# Mutating a nanobody against a DUF952 domain-containing protein

The target is a DUF952 domain-containing protein from Bacteroidota.

Target sequence: MDKNIIFHITTAKDWQNALKKGRYSAASLDSEGFIHSSTAEQVTDTANRFFSGQKDLVLLCIDASAIRAPLKYEAPLNHHHANPKETGLYPHIYGVIHLDEVVEVLNFPHDEDELFRLDNIKGITKHL

Starting nanobody, numbered sequentially along the chain: QVQLQESGGGLVQAGGSLRLSCAVSGITLSTYNSYWYRQAPGKQRELVAIIYTNGLIGYADSAKGRFTISRDNTKNTVYLQMDNLKPEDTAVYYCNAGRLLTRYWGQGTQVTVSS

Predicted starting complex, target first:
């Protein structure tokens, strides 16, 4: 059984809206056909590259084995323009995320230099 | 050692109300997410409501506006207030406590809503 936790970065406001709707969706589901997510090894780099300077972010910790939508590990579409260390496959969720697939929600603050911290994630990754 | 014991189920007429309780021992409930699920005959188990450890609450579409999840940490107990019940709410209701990949389930309590 795959016990991997995968991660989706979003805003606290978007998560609260998902709680009101009873399910979570991101704009990428409409525009690209899937919701972006990251493994534990990918998530800090993703945050610092694509979410730098954004406040009030939360990290949705998702049980990959419980996701109802198809889950595919795929290369980024523009990987030849990506960080040279970006050699892995990224989990893509081809559908909405149901609330009980999210097993933890962490505040994902950055420090004074606007870098996201791994501290909130370390306890989770050790349980993986 | 970890026990989740549901109570408060029974037979009720449509439009009526029930309050389910889930008494928890063996863990400190406030450090877990708390869930209510239900399963009708021949159907898959479905989420009804959730309280996350940070206190935020979510409901399934079928429960919104009619059901209220709450938690009393001093009693280590989770509740589900169910109002304006309909026959389609007939199911076995289960409480669940979860943290990351760890899940504890109760045995379930039957709710039957008659017309």
């Amino acid at each position: 059984m795959d016990k991997n936790i995968i991660f989706h970065i979003t805003t606290a406001k978007d998560w609260q809206n998902a709680l009101k709707k009873g399910r979570y969706s991101a704009a990428s589901l409409d525009s690209e056909g899937f919701i972006h997510s990251s493994t534990a090894e990918q998530v800090t780099d993703t945050a610092n590259r694509f979410f730098s300077g954004q406040k009030d972010l939360v990290l949705l910790c998702i049980d990959a084995s419980a996701i109802r939508a198809p889950l595919k590990y795929e290369a980024p579409l523009n990987h030849h323009h990506a960080n040279p260390k970006e050699t892995g496959l990224y989990p893509h969720i081809y559908g909405v995320i149901h609330l009980d697939e999210v097993v933890e929600v962490l505040n994902f603050p950055h420090d004074e230099d606007e870098l996201f911290r791994l501290d909130n994630i370390k306890g989770i990754t050790k349980h993986l | 050692q970890v026990q989740l014991q549901e109570s408060g189920g029974g037979l009720v007429q449509a439009g009526g109300s029930l309050r389910l309780s889930c008494a928890v021992s063996g863990i400190t409930l406030s450090t877990y997410n708390s869930y209510w699920y239900r399963q009708a005959p021949g159907k898959q188990r479905e989420l009804v409501a959730i309280i996350y450890t940070n206190g935020l609450i979510g409901y399934a579409d079928s429960a919104k506006g009619r059901f209220t999840i709450s938690r009393d940490n001093t009693k280590n107990t989770v509740y589900l207030q169910m109002d304006n019940l309909k026959p389609e709410d007939t199911a076995v209701y289960y409480c669940n406590a979860g943290r990351l990949l760890t899940r504890y389930w109760g045995q379930g309590t039957q709710v039957t809503v008659s017309s």

All structures and mutation effects described here come from computational prediction, not from measurement.

## L101→Y

Q: Is any binding penalty predicted for L101→Y?

A: Yes, a penalty. In the binder's CDR3, L101 rests against target K3, I5 and D63. Tyrosine keeps only I5 of these and reaches target D2, hydrogen bonding to its backbone. Elsewhere, binder L56 gains target Q16, while binder Y35 loses target D100. The larger ring may fit this spot poorly despite its new bond. The starting design remains the current lead.

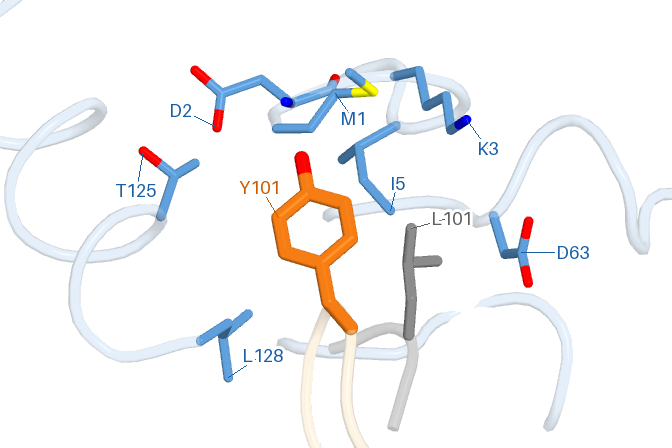
L101→Y near target D2, K3, I5 and D63, with the old side chain gray, the new one orange and target residues blue. In every panel, a dashed line is a polar contact in that particular model; the discussion ignores those that don't recur across predictions.

## L56→T

Q: Is predicted binding lower or higher after L56→T?

A: Higher. This CDR2 position lies against L19, on a target helix, with either side chain. The contacts do not explain the gain, though a smaller, more polar residue may suit the surroundings. This mutant becomes the current lead.

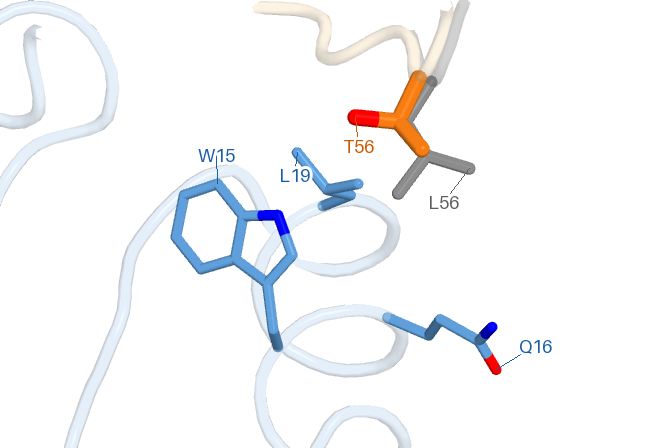
L56→T beside target W15, Q16 and L19.

## L101→N

Q: Does L101→N disrupt the modelled association with the target?

A: No, association is about the same. Asparagine keeps the contact with target K3 but gives up I5 and D63. Binder Y52 also loses target V105, and binder T56 loses target L19. Leucine's hydrophobic packing at 101 therefore seems dispensable, but the mutation is not kept.

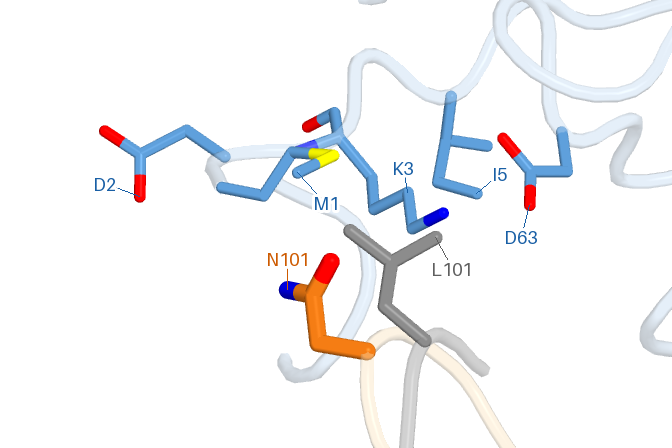
L101→N with target K3, I5 and D63.

## N33→D

Q: Is a binding penalty expected from N33→D?

A: Yes, a large one. Binder N33, in CDR1, hydrogen bonds to the backbone of V103 in a target strand. The mutant cannot be placed reliably on the target, so its contacts are unknown. Aspartate lacks asparagine's hydrogen bond donor and would bring negative charge near target E104; either could be responsible. The current lead stands.

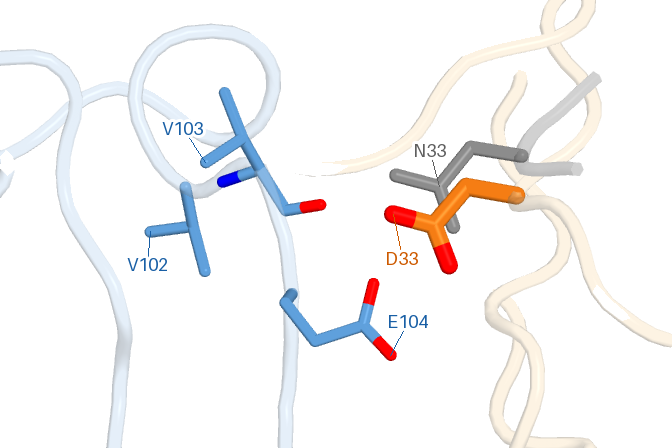
N33→D beside target V102, V103 and E104.

## G58→V

Q: Is computed binding lower or higher after G58→V?

A: Much lower. Binder G58, in CDR2, just grazes target L19 and L99, and the valine mutant yields no trustworthy bound structure. A branched side chain may crowd this close approach or strain a backbone suited to glycine. G58 stays.

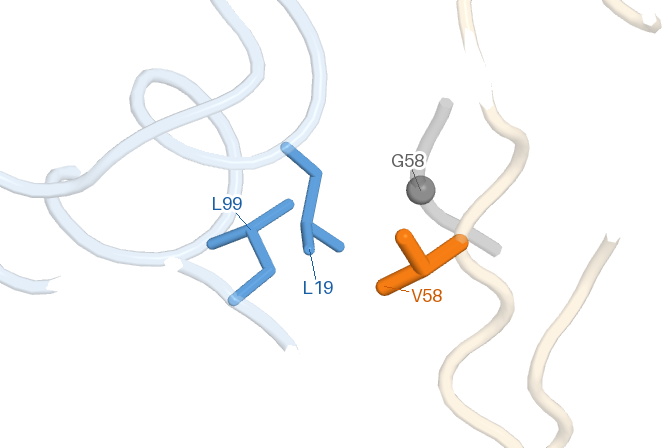
G58→V with target L19 and L99.

## T56→E

Q: Is T56→E predicted to disrupt association?

A: No, it is predicted to promote it. Like threonine, glutamate at binder position 56 lies against target L19, but it adds hydrogen bonds to W15 and Q16 on the same helix. Its methylene groups probably preserve the packing while its carboxylate reaches the indole and amide donors. This mutant becomes the current lead.

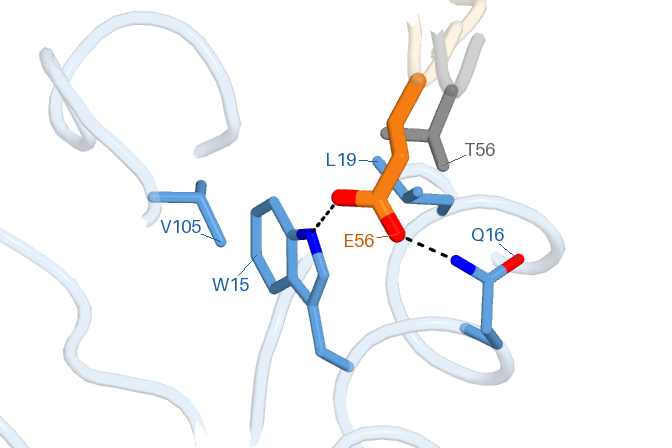
T56→E beside target W15, Q16 and L19.

## T31→S

Q: Any predicted binding penalty from T31→S?

A: None, and no bonus either. Neither residue makes a lasting contact with the target from this CDR1 position, which is probably why losing a methyl group matters little. The current lead keeps T31.

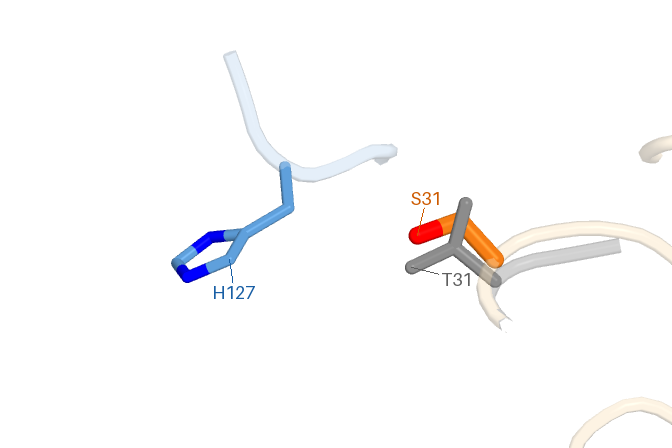
T31→S with target H127.

## N33→D/T53→I

Q: Is modelled binding lower or higher after N33→D/T53→I?

A: Far lower. In the current lead, N33 bonds to the target's V103 backbone, and T53, in CDR2, hydrogen bonds to target E104. No dependable arrangement emerges for the mutant. Isoleucine's side chain cannot hydrogen bond, but N33→D was already very damaging alone, so the effect of T53→I is unclear. Neither is kept.

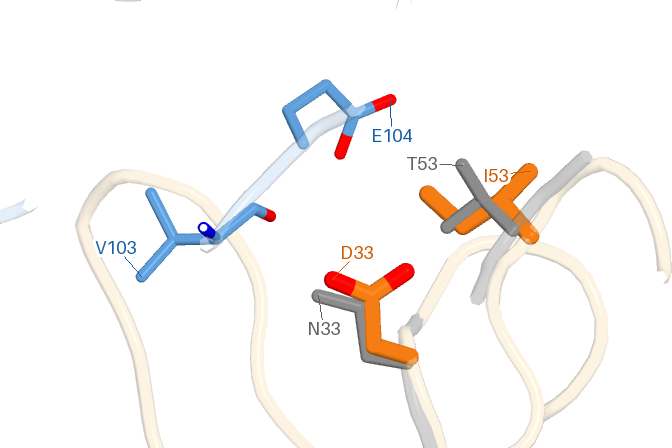
N33→D/T53→I, overlaid on the earlier design's pose, with target V103 and E104.

## L29→A

Q: Does L29→A disrupt the predicted association?

A: No, association is essentially unaffected. Neither leucine nor alanine engages the target consistently from this CDR1 position, so there seems to be little interface to lose. The current lead is unchanged.

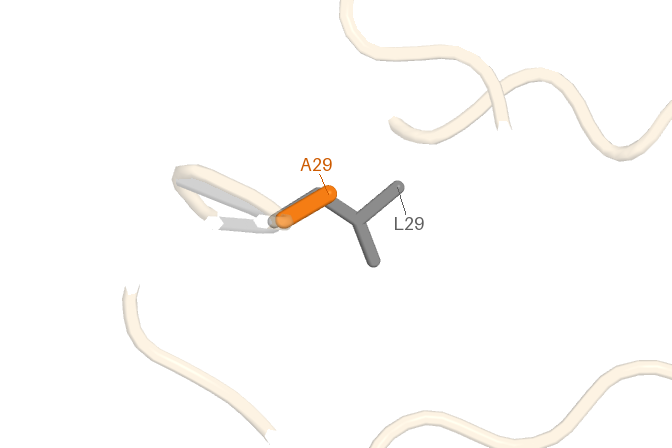
L29→A, with no target residue close enough to draw.

## N33→H/Y59→I

Q: Does N33→H/Y59→I carry a computed binding penalty?

A: Yes, it does. Binder H33 hydrogen bonds to target E104 in place of the V103 backbone. In CDR2, Y59 brushes target L19, G22 and L99, whereas isoleucine brushes only L19 and G22. Binder Y52 also loses its bond to the target's L99 backbone and its packing against V102 and V105. This loosening may explain the penalty, but neither mutation can be blamed individually. Both are dropped.

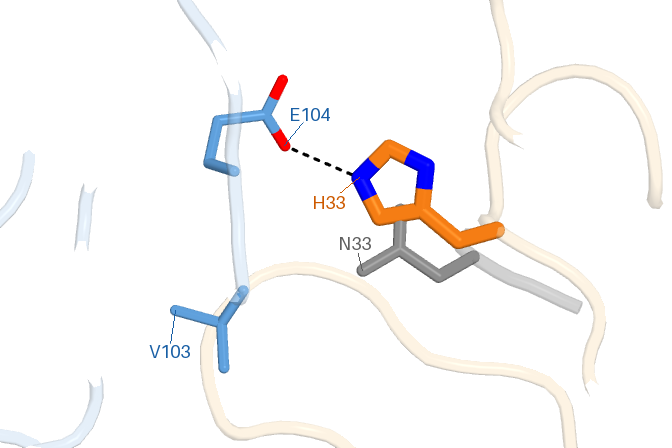
N33→H beside target V103 and E104.

## G58→D/L101→Y

Q: Is binding expected to fall or rise with G58→D/L101→Y?

A: It is expected to fall sharply. In the current lead, G58 skims target L19 and L99, and L101 lies against target I5 and D63. The mutant's placement is too uncertain to reveal contacts. L101→Y hurt the starting design, and aspartate at 58 would add bulk and charge beside target leucines, so both may contribute. The current lead stands.

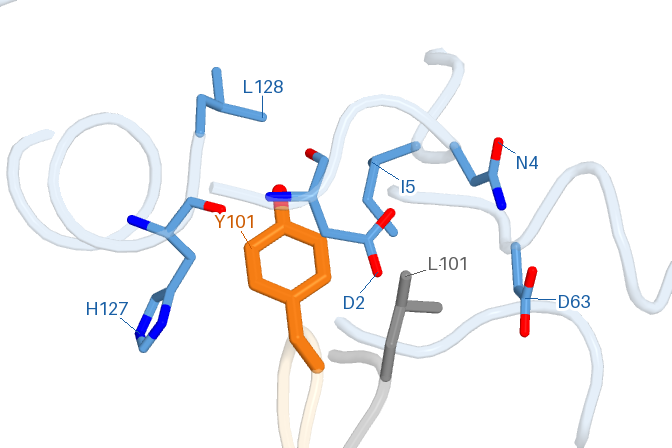
L101→Y, overlaid on the earlier design's pose, near target D2, I5 and D63.

## Y35→L/L101→P

Q: Does Y35→L/L101→P disrupt the modelled association?

A: No, association is promoted, although both positions lose contact. In CDR1, Y35 rests against target D100, which leucine hardly reaches. In CDR3, proline gives up leucine's contacts with target I5 and D63 and makes no steady replacement.

The gains appear nearby. Binder L100 now lies against target D63 and V103, and binder R103 forms a salt bridge with target D63. Meanwhile, binder L100 loses target H127, binder Y52 loses target V105, and binder K64 loses its bond to the target's K21 backbone. Proline restricts the backbone and may reshape CDR3 favorably, but neither mutation is tested alone. Both pass into the current lead.

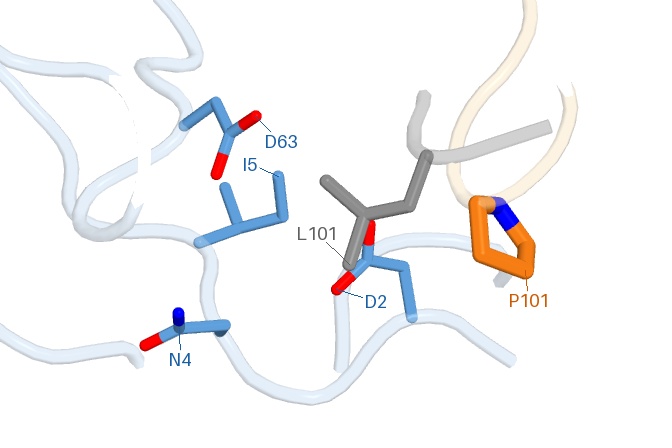
L101→P with target D2, N4, I5 and D63.

## Y59→K

Q: Any expected binding penalty from Y59→K?

A: No penalty, and no benefit. Like tyrosine, lysine at binder position 59 has only glancing contact with target L19, G22 and L99, suggesting that this side chain contributes little. The current lead keeps Y59.

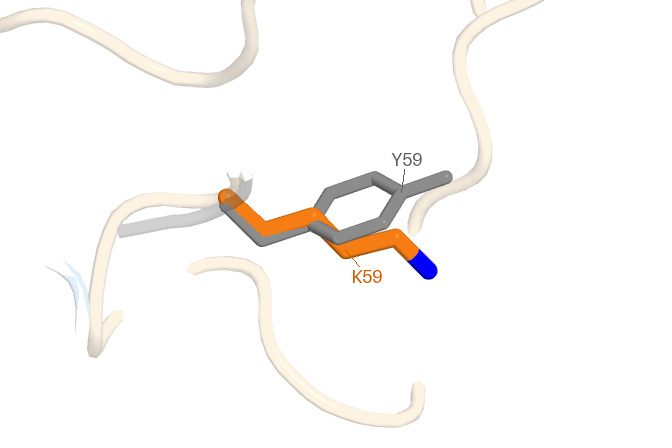
Y59→K, with no target residue near enough to be shown.

## Y52→N

Q: Is predicted binding lower or higher after Y52→N?

A: Much lower. Binder Y52, in CDR2, nestles against target W15, L19 and V102 and hydrogen bonds to the target's L99 backbone. Asparagine only grazes target W15 and V105. It is probably too short and polar to cover this hydrophobic patch. Y52 stays.

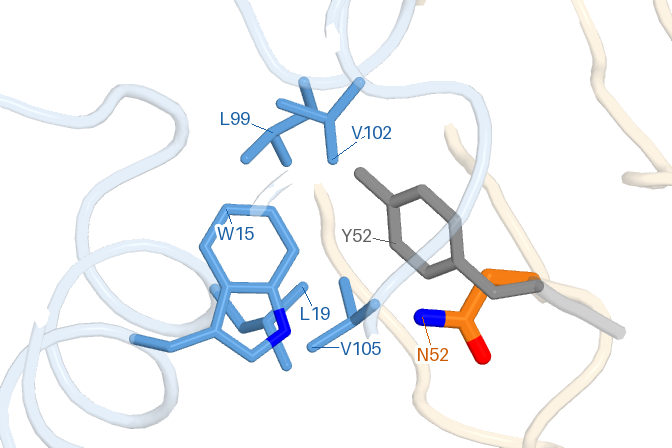
Y52→N among target W15, L19, L99, V102 and V105.

## Y52→W

Q: Does Y52→W disrupt the computed association?

A: No, association is much the same. Tryptophan keeps target W15 and L19, leans on L99, and bonds to the backbone of V102 instead of L99. Binder I50 loses target L99, while binder K64 regains its bond to the target's K21 backbone. Another aromatic ring apparently covers the patch about as well. The mutation is not carried forward.

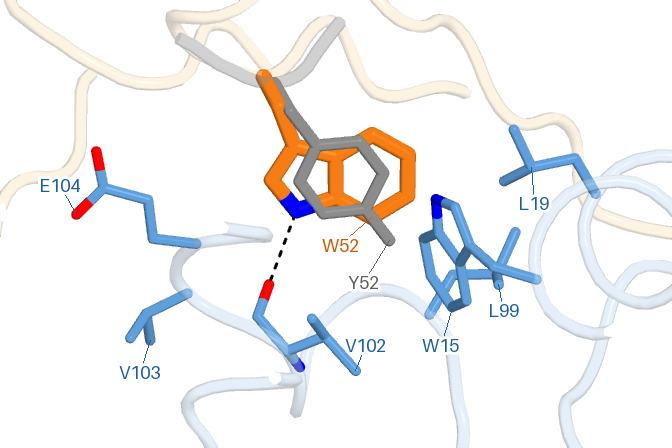
Y52→W among target W15, L19, L99 and V102.

## T53→N

Q: Is there a modelled binding penalty for T53→N?

A: None, nor any bonus. In the current lead, T53 now makes only faint contact with target E104. Asparagine lies against E104 and hydrogen bonds to it, but that bond may do little more than replace bonds to water. T53 stays.

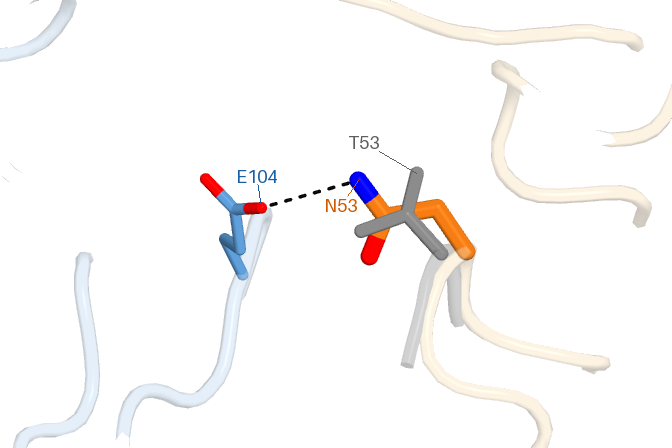
T53→N beside target E104.

## Y52→F

Q: Does computed binding go down or up with Y52→F?

A: Neither; it is essentially the same. Phenylalanine loses tyrosine's bond to the target's L99 backbone but sits against target W15, L19, L99 and V102. Together with the asparagine and tryptophan mutants, this suggests that the ring matters more than the hydroxyl. The current lead is unchanged.

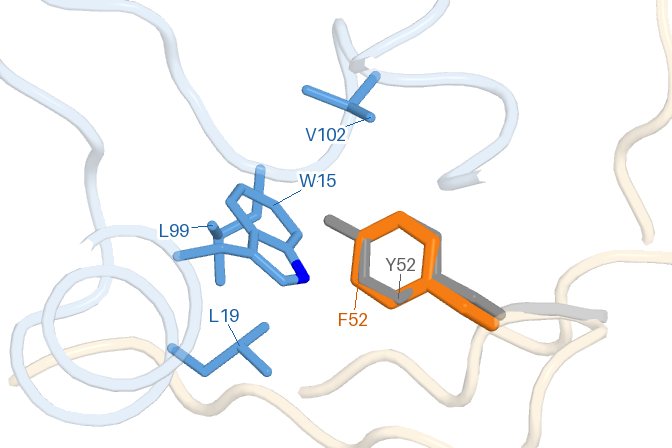
Y52→F with target W15, L19, L99 and V102.

## G58→F/L100→K

Q: Is G58→F/L100→K predicted to disrupt association?

A: Yes, severely. Where binder G58 skims target L19 and L99, phenylalanine presses against both and G22. In CDR3, L100 contacts target D63 and V103, while lysine contacts I5 and D63. Binder N33 gains a bond to the target's V102 backbone, and binder L35 and I50 gain packing against target D100.

These added contacts do not explain the loss. Crowding or strain at 58 would fit the other mutants there, but losing leucine at 100 may also matter. Neither mutation is kept.

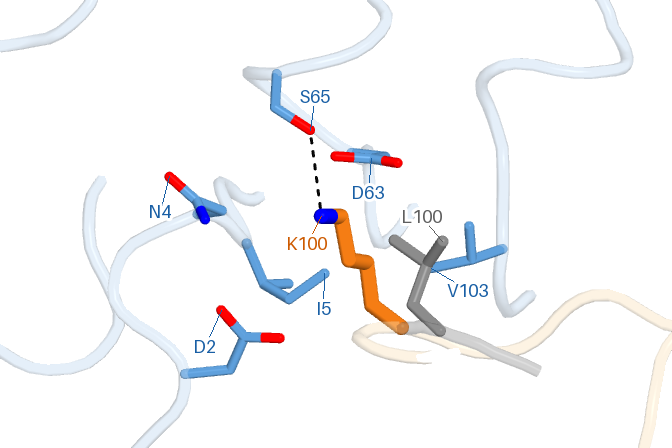
L100→K near target I5, D63 and V103.

## The final design

The best design overall is the Y35→L/L101→P mutant, which also inherits E56. It differs from the start by Y35→L/L56→E/L101→P and is predicted to bind far better, with a confidently modelled interface.

Final sequence: QVQLQESGGGLVQAGGSLRLSCAVSGITLSTYNSLWYRQAPGKQRELVAIIYTNGEIGYADSAKGRFTISRDNTKNTVYLQMDNLKPEDTAVYYCNAGRLPTRYWGQGTQVTVSS

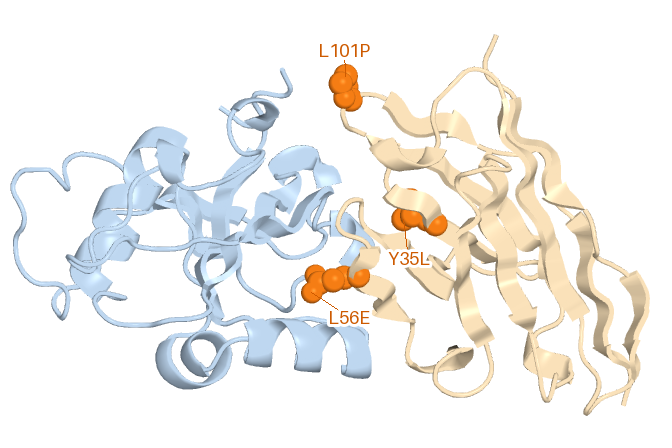
The whole final complex, with the target pale blue, the binder pale orange and side chains that differ from the start as orange spheres.

## What this target wants from a binder

The predictions favor an aromatic residue at binder position 52 against target W15, L19 and their hydrophobic neighbors; tyrosine, phenylalanine and tryptophan serve about equally. At binder position 56 they favor glutamate, which meets target L19 while bonding to W15 and Q16. They also favor keeping binder G58, and binder N33 for its bond to the target's V103 backbone.

Binder L35 and P101 are favored as a pair, in a design where binder L100 lies against target D63 and V103 and binder R103 forms a salt bridge with D63. Binder Y37 and L47 at target D100, binder I50 at target L99, and binder K64 at the target's K20 backbone complete the interface, though alternatives there are untested.

The predictions argue against aspartate at binder position 33, asparagine at 52, tyrosine at 101 and added bulk at 58, while the single mutations at 29, 31, 53 and 59 make little difference. Extra contacts alone do not guarantee better predicted binding.